The target is an acyl-CoA thioesterase from a Chloroflexota bacterium.

Target sequence: MTIEKSKFFTQLRVRFAETDLQGHVFFGNYLIYFDEALTQYQHAIGVTFQDLLNAGVDMFYIRSECEYKSRAFFEDVLNVHARVGSIGNSSITFEFAAIKAHNDELVATGKIVAVIIDPQTKKPTRVPEAFRDAIAKYENQNS

Starting minibinder sequence: SEPFAKYRLRIPIEDPDKPPQLVVIIFDPDDPDYKGKTLDEAIELHRADAEAHGVRVRIEPERLD

Folding the sequences together gives this model.
């Protein structure tokens, strides 16, 4: 089993503006793809960023990483997989893989480390139980 | 010591409006993407790509083996 494929993915088509002079996706754009996939993951599990704010907490990314494995080109369709790799007391590590839909070729992997913040104190606070429960429910269900 | 060593190219992206972002690209001299390129040429290729996208980077090679 590899972490490249997860239960959740979102699909996108590479646009011309996202490619570089060599005809493939500029490496910086994978971070944007992962950010979008995280947003859609939260929608899928039913705990959006706004839901967190309404519950009295905020979420900030403290680090994003991308490892570039191979090339994707204009018009390629990518399945961008996302999952939760770990949950600490106040932090969540999301893991990603961008995979070509046609042939399952791994293009990039990534991580986003997010921290839950109390907006009043600006200090890290516990990941809400509702968020933990939504993640556990989603990741434990068969597709 | 090995002339065909693999490297992790660490590319920190500095943006004062965003948290730290790191891109890692594997330089493998046997990879068709790098056919005939030295480490320094691959670094310059990626630096030039970043510059074309308005991103100034300092690429930090790290030997993998």
């Amino acid at each position: 089993m590899t972490i490249e494929k997860s239960k959740f993915f979102t699909q996108l088509r590479v646009r011309f503006a996202e490619t570089d002079l060599q005809g493939h996706v500029f490496f910086g754009n994978y971070l944007i793809y992962f950010d979008e996939a995280l947003t859609q993951y939260q929608h899928a599990i039913g705990v959006t960023f706004q839901d967190l704010l309404n519950a009295g907490v905020d979420m900030f990314y403290i680090r994003s990483e991308c490892e570039y494995k191979s090339r994707a080109f204009f018009e390629d369709v990518l399945n961008v997989h996302a999952r939760v790799g770990s949950i600490g007391n106040s932090s969540i590590t999301f893991e990603f893989a961008a995979i070509k839909a046609h042939n399952d070729e791994l293009v990039a992997t990534g991580k986003i480390v997010a921290v839950i913040i109390d907006p009043q104190t600006k200090k890290p606070t516990r990941v809400p139980e509702a968020f933990r429960d939504a993640i556990a429910k989603y990741e434990n269900q068969n597709s | 010591s090995e002339p065909f060593a693999k490297y992790r190219l660490r590319i920190p992206i500095e943006d004062p409006d965003k948290p730290p972002q790191l891109v890692v690209i594997i330089f493998d001299p046997d990879d068709p993407d790098y056919k005939g390129k030295t480490l320094d040429e691959a670094i310059e290729l990626h630096r030039a790509d970043a510059e074309a996208h308005g991103v100034r980077v300092r690429i930090e090679p790290e030997r993998l083996d």

Every structure here is computed, and every statement about binding is inferred from those structures rather than measured.

The first design makes the edit I13V, shortening a hydrophobic side chain in the binder's first strand. The starting binder has no reliable placement on the target, so Ile13 has no known partners. Predicted affinity stays about the same. The placement remains uncertain, and the starting sequence is kept as the best design so far.

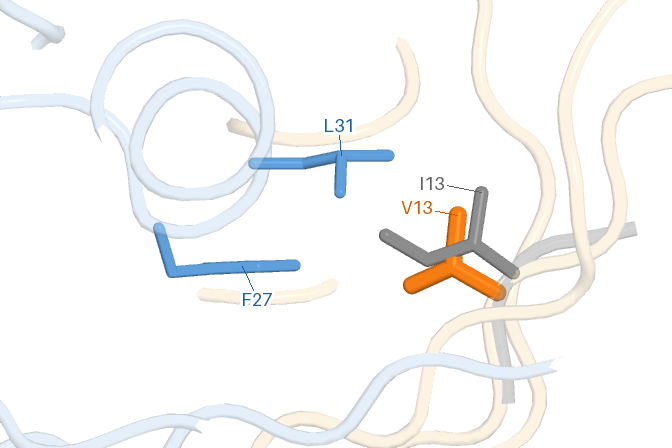
The I13V edit near the target's Phe27 and Leu31, with the old side chain in gray, the new one in orange and target residues in blue. Dashes in these pictures mark polar contacts in a single prediction; the description keeps to bonds found in a majority of the models.

V23S puts a small polar side chain in the binder's second strand, in place of a valine whose contacts are likewise unknown. There is little change in predicted affinity. The binder still has no settled position, so this says little about what the site prefers, and the valine stays.

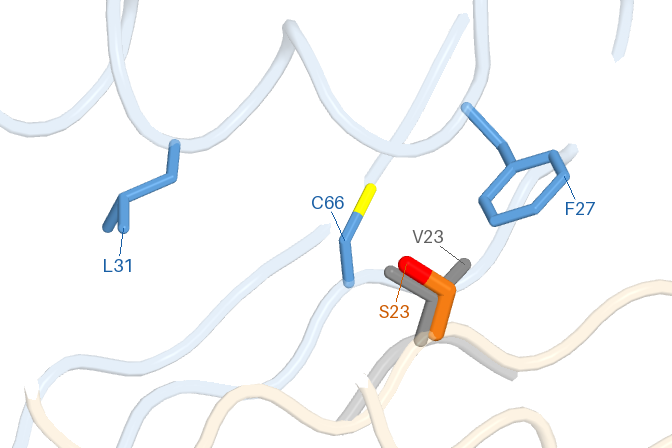
The V23S edit, shown with the target's Phe27, Leu31 and Cys66.

L22Y/I25Y replaces two aliphatic residues of the same strand, neither with an assignable contact, with tyrosines. Predicted affinity falls. Two large rings may be hard to accommodate along this strand, but the model cannot place the binder with any certainty, and neither edit can be blamed alone.

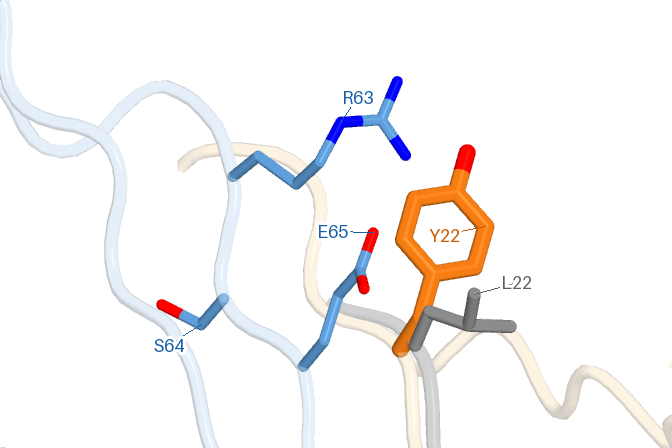
The L22Y edit beside the target's Arg63, Ser64 and Glu65.

Q21K/D49E adds a positive charge to the second strand and lengthens an acidic side chain in the binder's helix. Neither original residue has a dependable partner on the target. Predicted affinity holds roughly level, no clear binding mode emerges, and both edits are left behind.

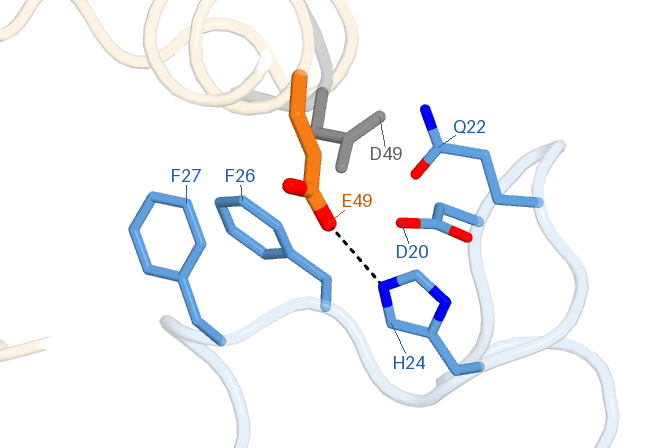
The D49E edit with the target's Asp20, Gln22, His24, Phe26 and Phe27.

In A50Y, a helix alanine with no established contacts becomes a bulky aromatic residue. The result is a fall in predicted affinity. The position may have little room to spare, although the docking is too uncertain to show a clash.

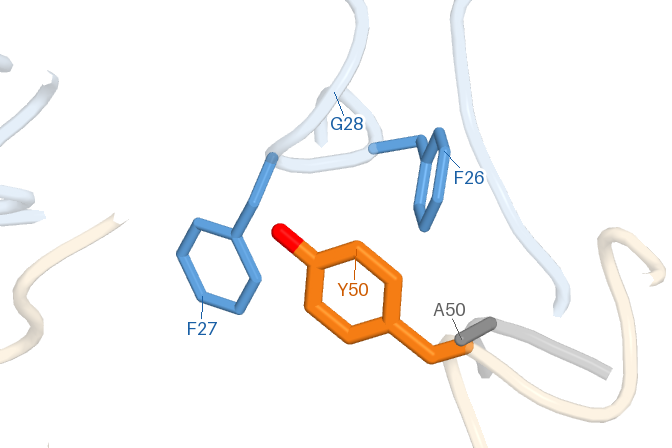
The A50Y edit near the target's Phe26, Phe27 and Gly28.

V23K exchanges the binder's Val23, still without known partners, for a long, positively charged residue. Predicted affinity drops below that of the starting design. No trustworthy contacts appear, but since serine made little difference here, lysine's length or charge is a plausible cause.

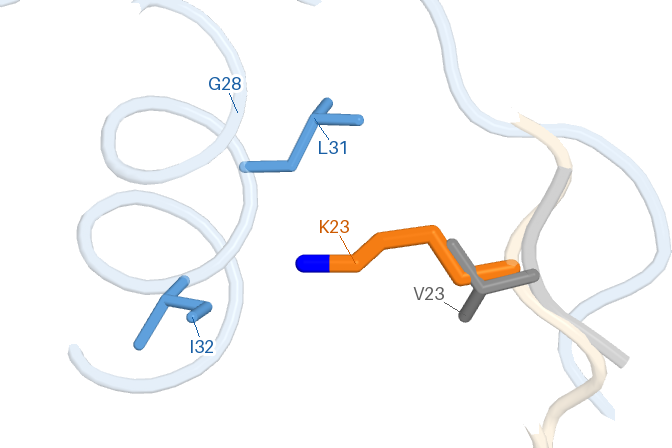
The V23K edit with the target's Gly28, Leu31 and Ile32, the old binder being laid onto the new pose.

D49L/A50V makes two neighbouring helix positions more hydrophobic, and what the original pair touches is unknown. This lowers predicted affinity, and the binder's position is still unresolved. Valine is less suited to a helix than alanine, and leucine gives up a polar group, so either edit could be responsible.

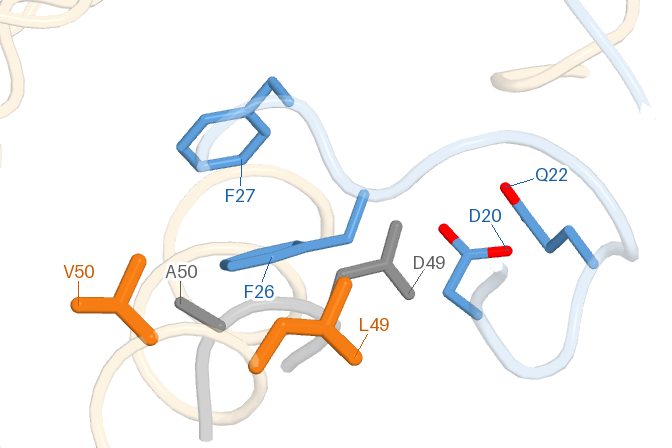
The D49L and A50V edits with the target's Asp20, Gln22, Phe26 and Phe27.

P19W/V23R places tryptophan in the loop before the binder's second strand and arginine within that strand. Neither Pro19 nor Val23 has a defined contact beforehand. Predicted affinity falls, again without a credible binding mode. The result agrees with a dislike of long cationic residues at position 23, but the loss of the loop proline could matter as much.

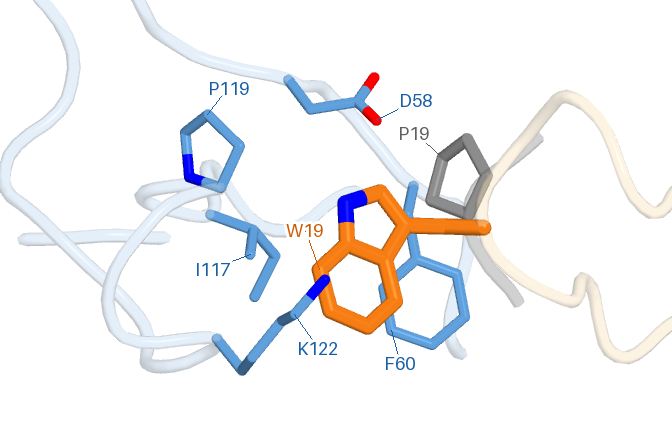
The P19W edit with the target's Asp58, Phe60, Ile117, Pro119 and Lys122, the old binder being laid onto the new pose.

F27Y/P32E adds a hydroxyl to the binder's own Phe27, in the second strand, and swaps a loop proline for glutamate. Neither old residue has an identifiable partner. Predicted affinity rises, and this becomes the best design so far. The binder now takes up a definite position, with its second strand alongside a strand of the target, yet neither Tyr27 nor Glu32 touches the target consistently. The benefit may come through the binder's own conformation; the contacts do not explain it or say which edit matters.

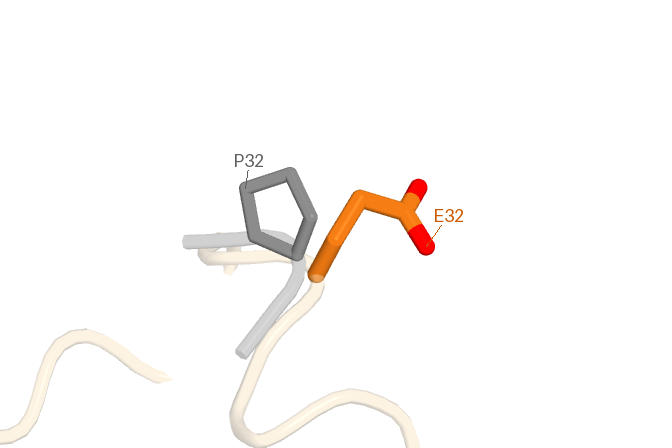
The P32E edit, with no target residue close enough to be drawn.

On that background comes P12L/L22S. The binder's Pro12, in the first strand, makes no lasting contact with the target. Its Leu22 forms backbone hydrogen bonds with the target's Ser64 and Cys66 and rests against Glu65. Predicted affinity rises sharply, and both edits join the best design so far.

Leu12 also stays clear of the target. Ser22 keeps the backbone hydrogen bonds and sheds the contact with Glu65, while the binder's neighbouring Val23 gains one with the target's Cys66. A small polar residue may sit more comfortably beside a glutamate and let the strands close up. Removing a proline, which cannot donate a backbone hydrogen bond, may also steady the first strand. The two effects cannot be separated.

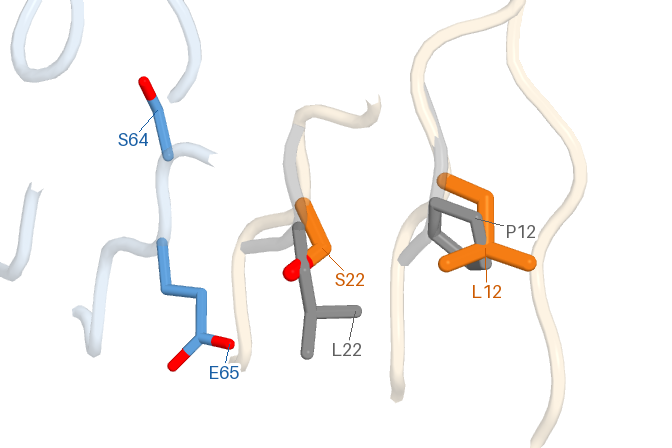
The L22S and P12L edits, shown with the target's Ser64 and Glu65.

I11W enlarges a first-strand residue of the binder that lies against the target's Phe27. Predicted affinity goes down. Trp11 touches the same ring and finds no additional partner, so the contacts offer no clear explanation. Isoleucine may simply fit the space better, and it is retained.

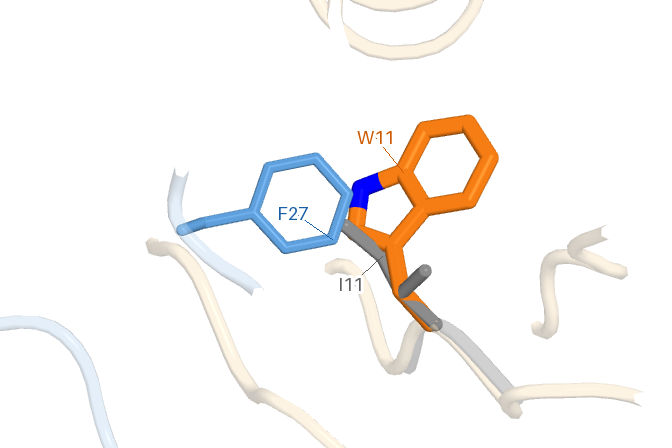
The I11W edit next to the target's Phe27.

I13P/A50L changes the binder's Ile13, which only grazes the target's Leu31, and its Ala50, which sits against the target's Phe26. Predicted affinity falls steeply, and the model can no longer place the binder reliably. Proline could disrupt the first strand, and leucine could crowd Phe26, in keeping with the earlier designs that enlarged position 50. Either might account for the loss.

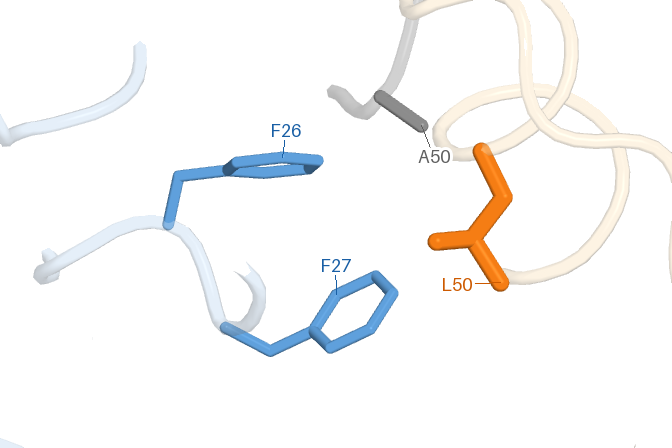
The A50L edit with the target's Phe26 and Phe27.

S22E/V23A alters the middle of the paired strand. The binder's Ser22 hydrogen-bonds through its backbone to the target's Ser64 and Cys66, while Val23 nestles among the target's Phe27, Leu31 and Cys66. A large fall in predicted affinity follows.

Glu22 keeps the backbone bonds and forms a salt bridge with the target's Arg63, but it also presses against the like-charged Glu65. Ala23 reaches only Phe27. Elsewhere, the binder's Ile13 and Gln21 pick up contacts with the target's Phe27 and Ser64 respectively, and its Asp49 loses touch with Phe26. Charge repulsion and thinner hydrophobic packing are both likely costs, and the new salt bridge does not rescue the design.

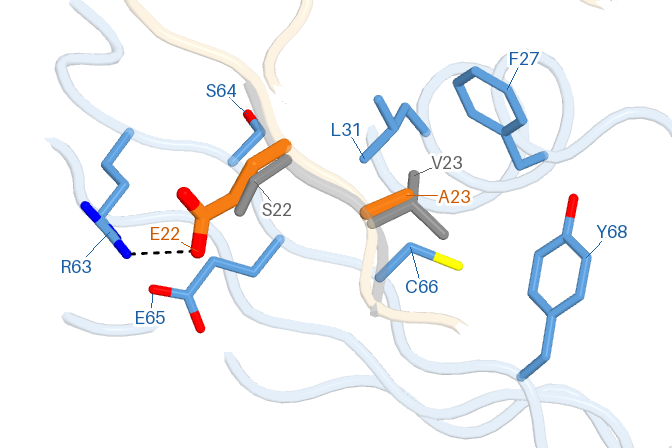
The S22E and V23A edits with the target's Phe27, Leu31, Arg63, Ser64, Glu65, Cys66 and Tyr68.

The next design is P20E/I25M. The binder's loop residue Pro20 makes a backbone hydrogen bond with the target's Ser64, and its Ile25 lies against the target's Phe27 and Tyr68. Predicted affinity declines. Glu20 keeps that bond, adds another to the backbone of the target's Ile62 and touches Arg63. Met25 retains both aromatic partners, and the binder's Asp31 gains a salt bridge to the target's Arg71. These added contacts do not explain a decline. One possibility is that two conformationally restricted residues have given way to flexible ones that cost more to hold in place.

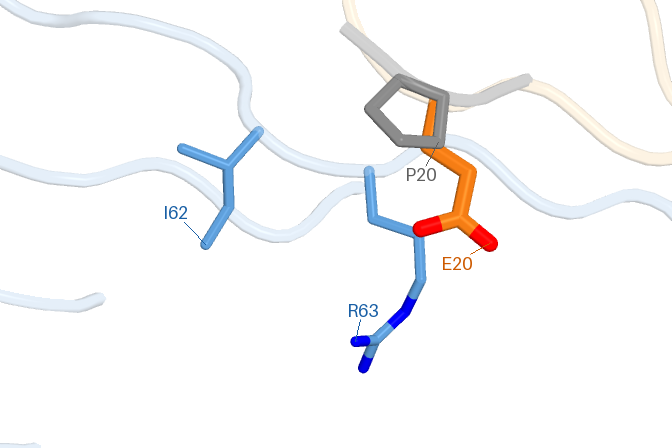
The P20E edit beside the target's Ile62 and Arg63.

D49N turns a helix carboxylate into an amide of nearly the same size. The binder's Asp49 touches the target's Asp20 and Phe26 and hydrogen-bonds to the backbone of Leu21, which puts its negative charge close to that of Asp20. Predicted affinity rises, making this the best design so far. Asn49 keeps those contacts, removes the pairing of like charges and adds a hydrogen bond to the target's Gln22. The gain probably comes from relieving repulsion while preserving shape and polarity. Glutamate, tried earlier in a pair of edits with little effect, would have kept the charge.

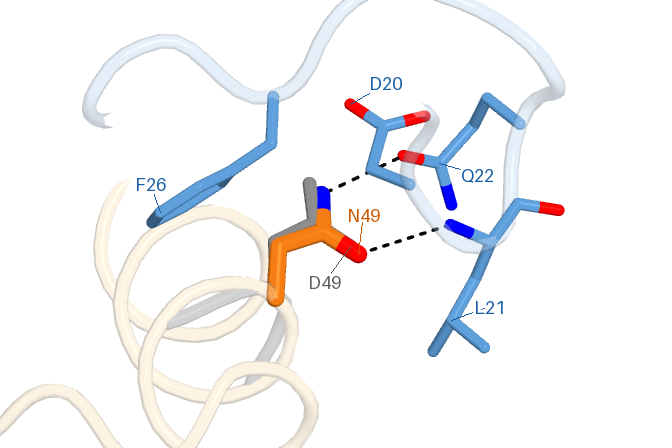
The D49N edit with the target's Asp20, Leu21, Gln22 and Phe26.

N49L makes the same position nonpolar, replacing an asparagine that touches the target's Asp20 and Phe26 and hydrogen-bonds to Gln22 and the Leu21 backbone. Predicted affinity falls a long way. Leu49 lies against the target's Asp20, Leu21 and Gln22, but both hydrogen bonds and the Phe26 contact are gone, and the binder's Leu45 no longer reaches Gln22. Removing the charge is apparently not enough: this target loop seems to need a hydrogen-bonding partner, so Asn49 stays.

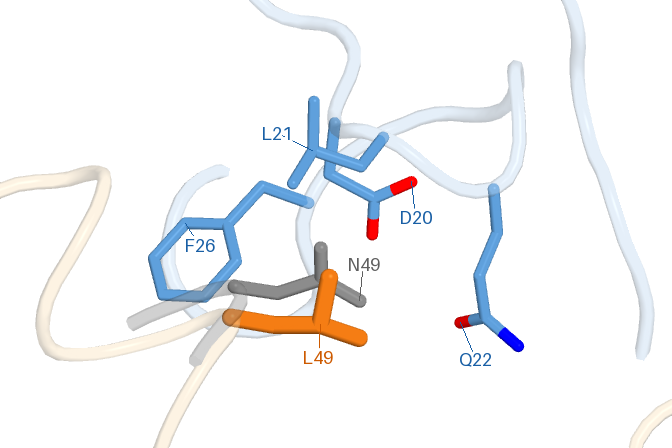
The N49L edit with the target's Asp20, Leu21, Gln22 and Phe26.

P20F is a single edit to the binder's loop proline, whose backbone bonds to the target's Ser64. Predicted affinity is lower with the phenylalanine. Phe20 preserves the bond and leans on the target's Arg63, as glutamate did. Since two very different side chains gain that contact in designs that fare worse, proline's value probably lies in shaping the loop as it enters the paired strand.

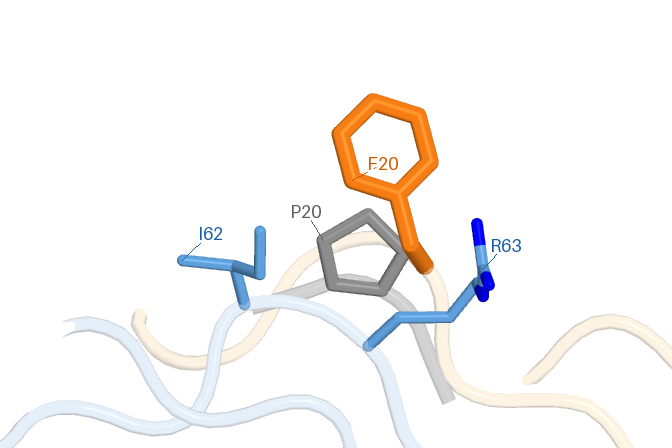
The P20F edit beside the target's Ile62 and Arg63.

A50P substitutes proline for the binder's helix alanine that rests on the target's Phe26. Predicted affinity falls heavily, and the binder loses its well-defined placement. Proline probably distorts the helix right beside Asn49. Every design that replaced Ala50, whether with tyrosine, valine, leucine or proline, fared worse, which suggests a need for a residue that is both small and at home in a helix.

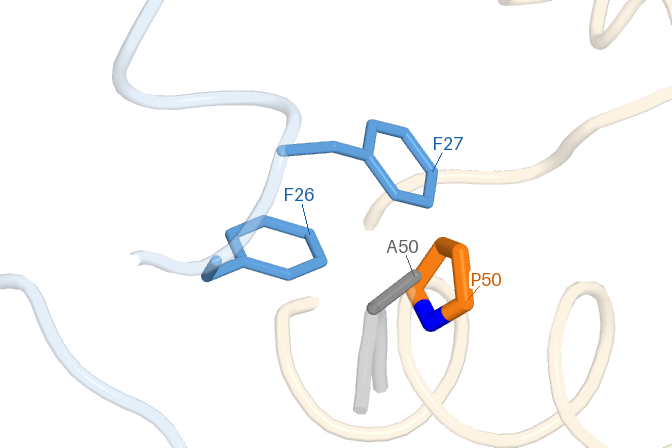
The A50P edit with the target's Phe26 and Phe27.

The best design overall carries P12L/L22S/F27Y/P32E/D49N. Its predicted affinity is far above that of the starting binder, and its interface is modelled with confidence.

Final sequence: SEPFAKYRLRILIEDPDKPPQSVVIIYDPDDEDYKGKTLDEAIELHRANAEAHGVRVRIEPERLD

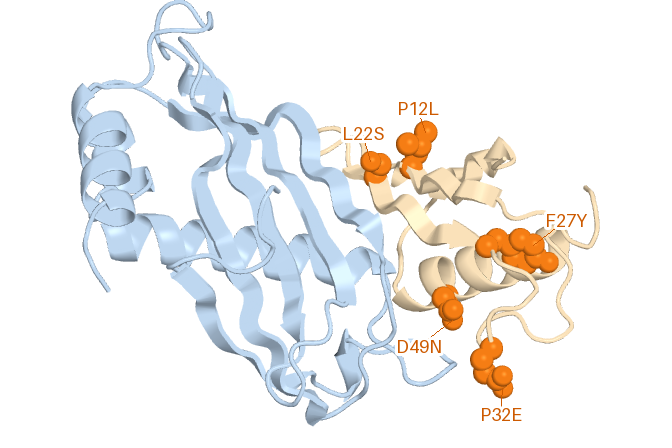
The whole final complex, with the target in pale blue, the binder in pale orange and the side chains that differ from the start as orange spheres.

For this target, the predictions favor a binder that pairs a strand with the target's Ser64 to Tyr68. Backbone hydrogen bonds run from binder Pro20 to Ser64, from Ser22 to Ser64 and Cys66, and from Val24 to Cys66 and Tyr68. Proline is preferred at position 20, and a small, uncharged residue appears to suit position 22, beside the target's Glu65. At the two ends of the pairing, binder Pro19 rests on the target's Tyr61 and Ile62, and binder Asp33 forms a salt bridge with Arg71.

Medium-sized, branched hydrophobic residues are favored over the target's Phe27. Binder Ile11, Val23 and Ile25 all meet that ring, with Val23 also reaching Leu31 and Cys66, and Ile25 reaching Tyr68. The target's Phe26 is covered by binder Asn49, Ala50, His53 and Val55. Position 49 does best with a neutral amide that can hydrogen-bond to the target's Gln22 and Leu21 backbone, and position 50 with alanine. Binder His53 adds a hydrogen bond to the backbone of the target's Thr19, though no edit tests it. Leu12, Tyr27 and Glu32 are worth keeping in the binder, with the caveat that none contacts the target steadily and each arrived with a second edit.

The predictions argue against acidic side chains facing the target's Asp20 or Glu65, tryptophan at binder position 11, long positive residues at 23, leucine at 49, and added bulk or proline at 50. They favor a close fit and a well-shaped backbone over extra contacts for their own sake.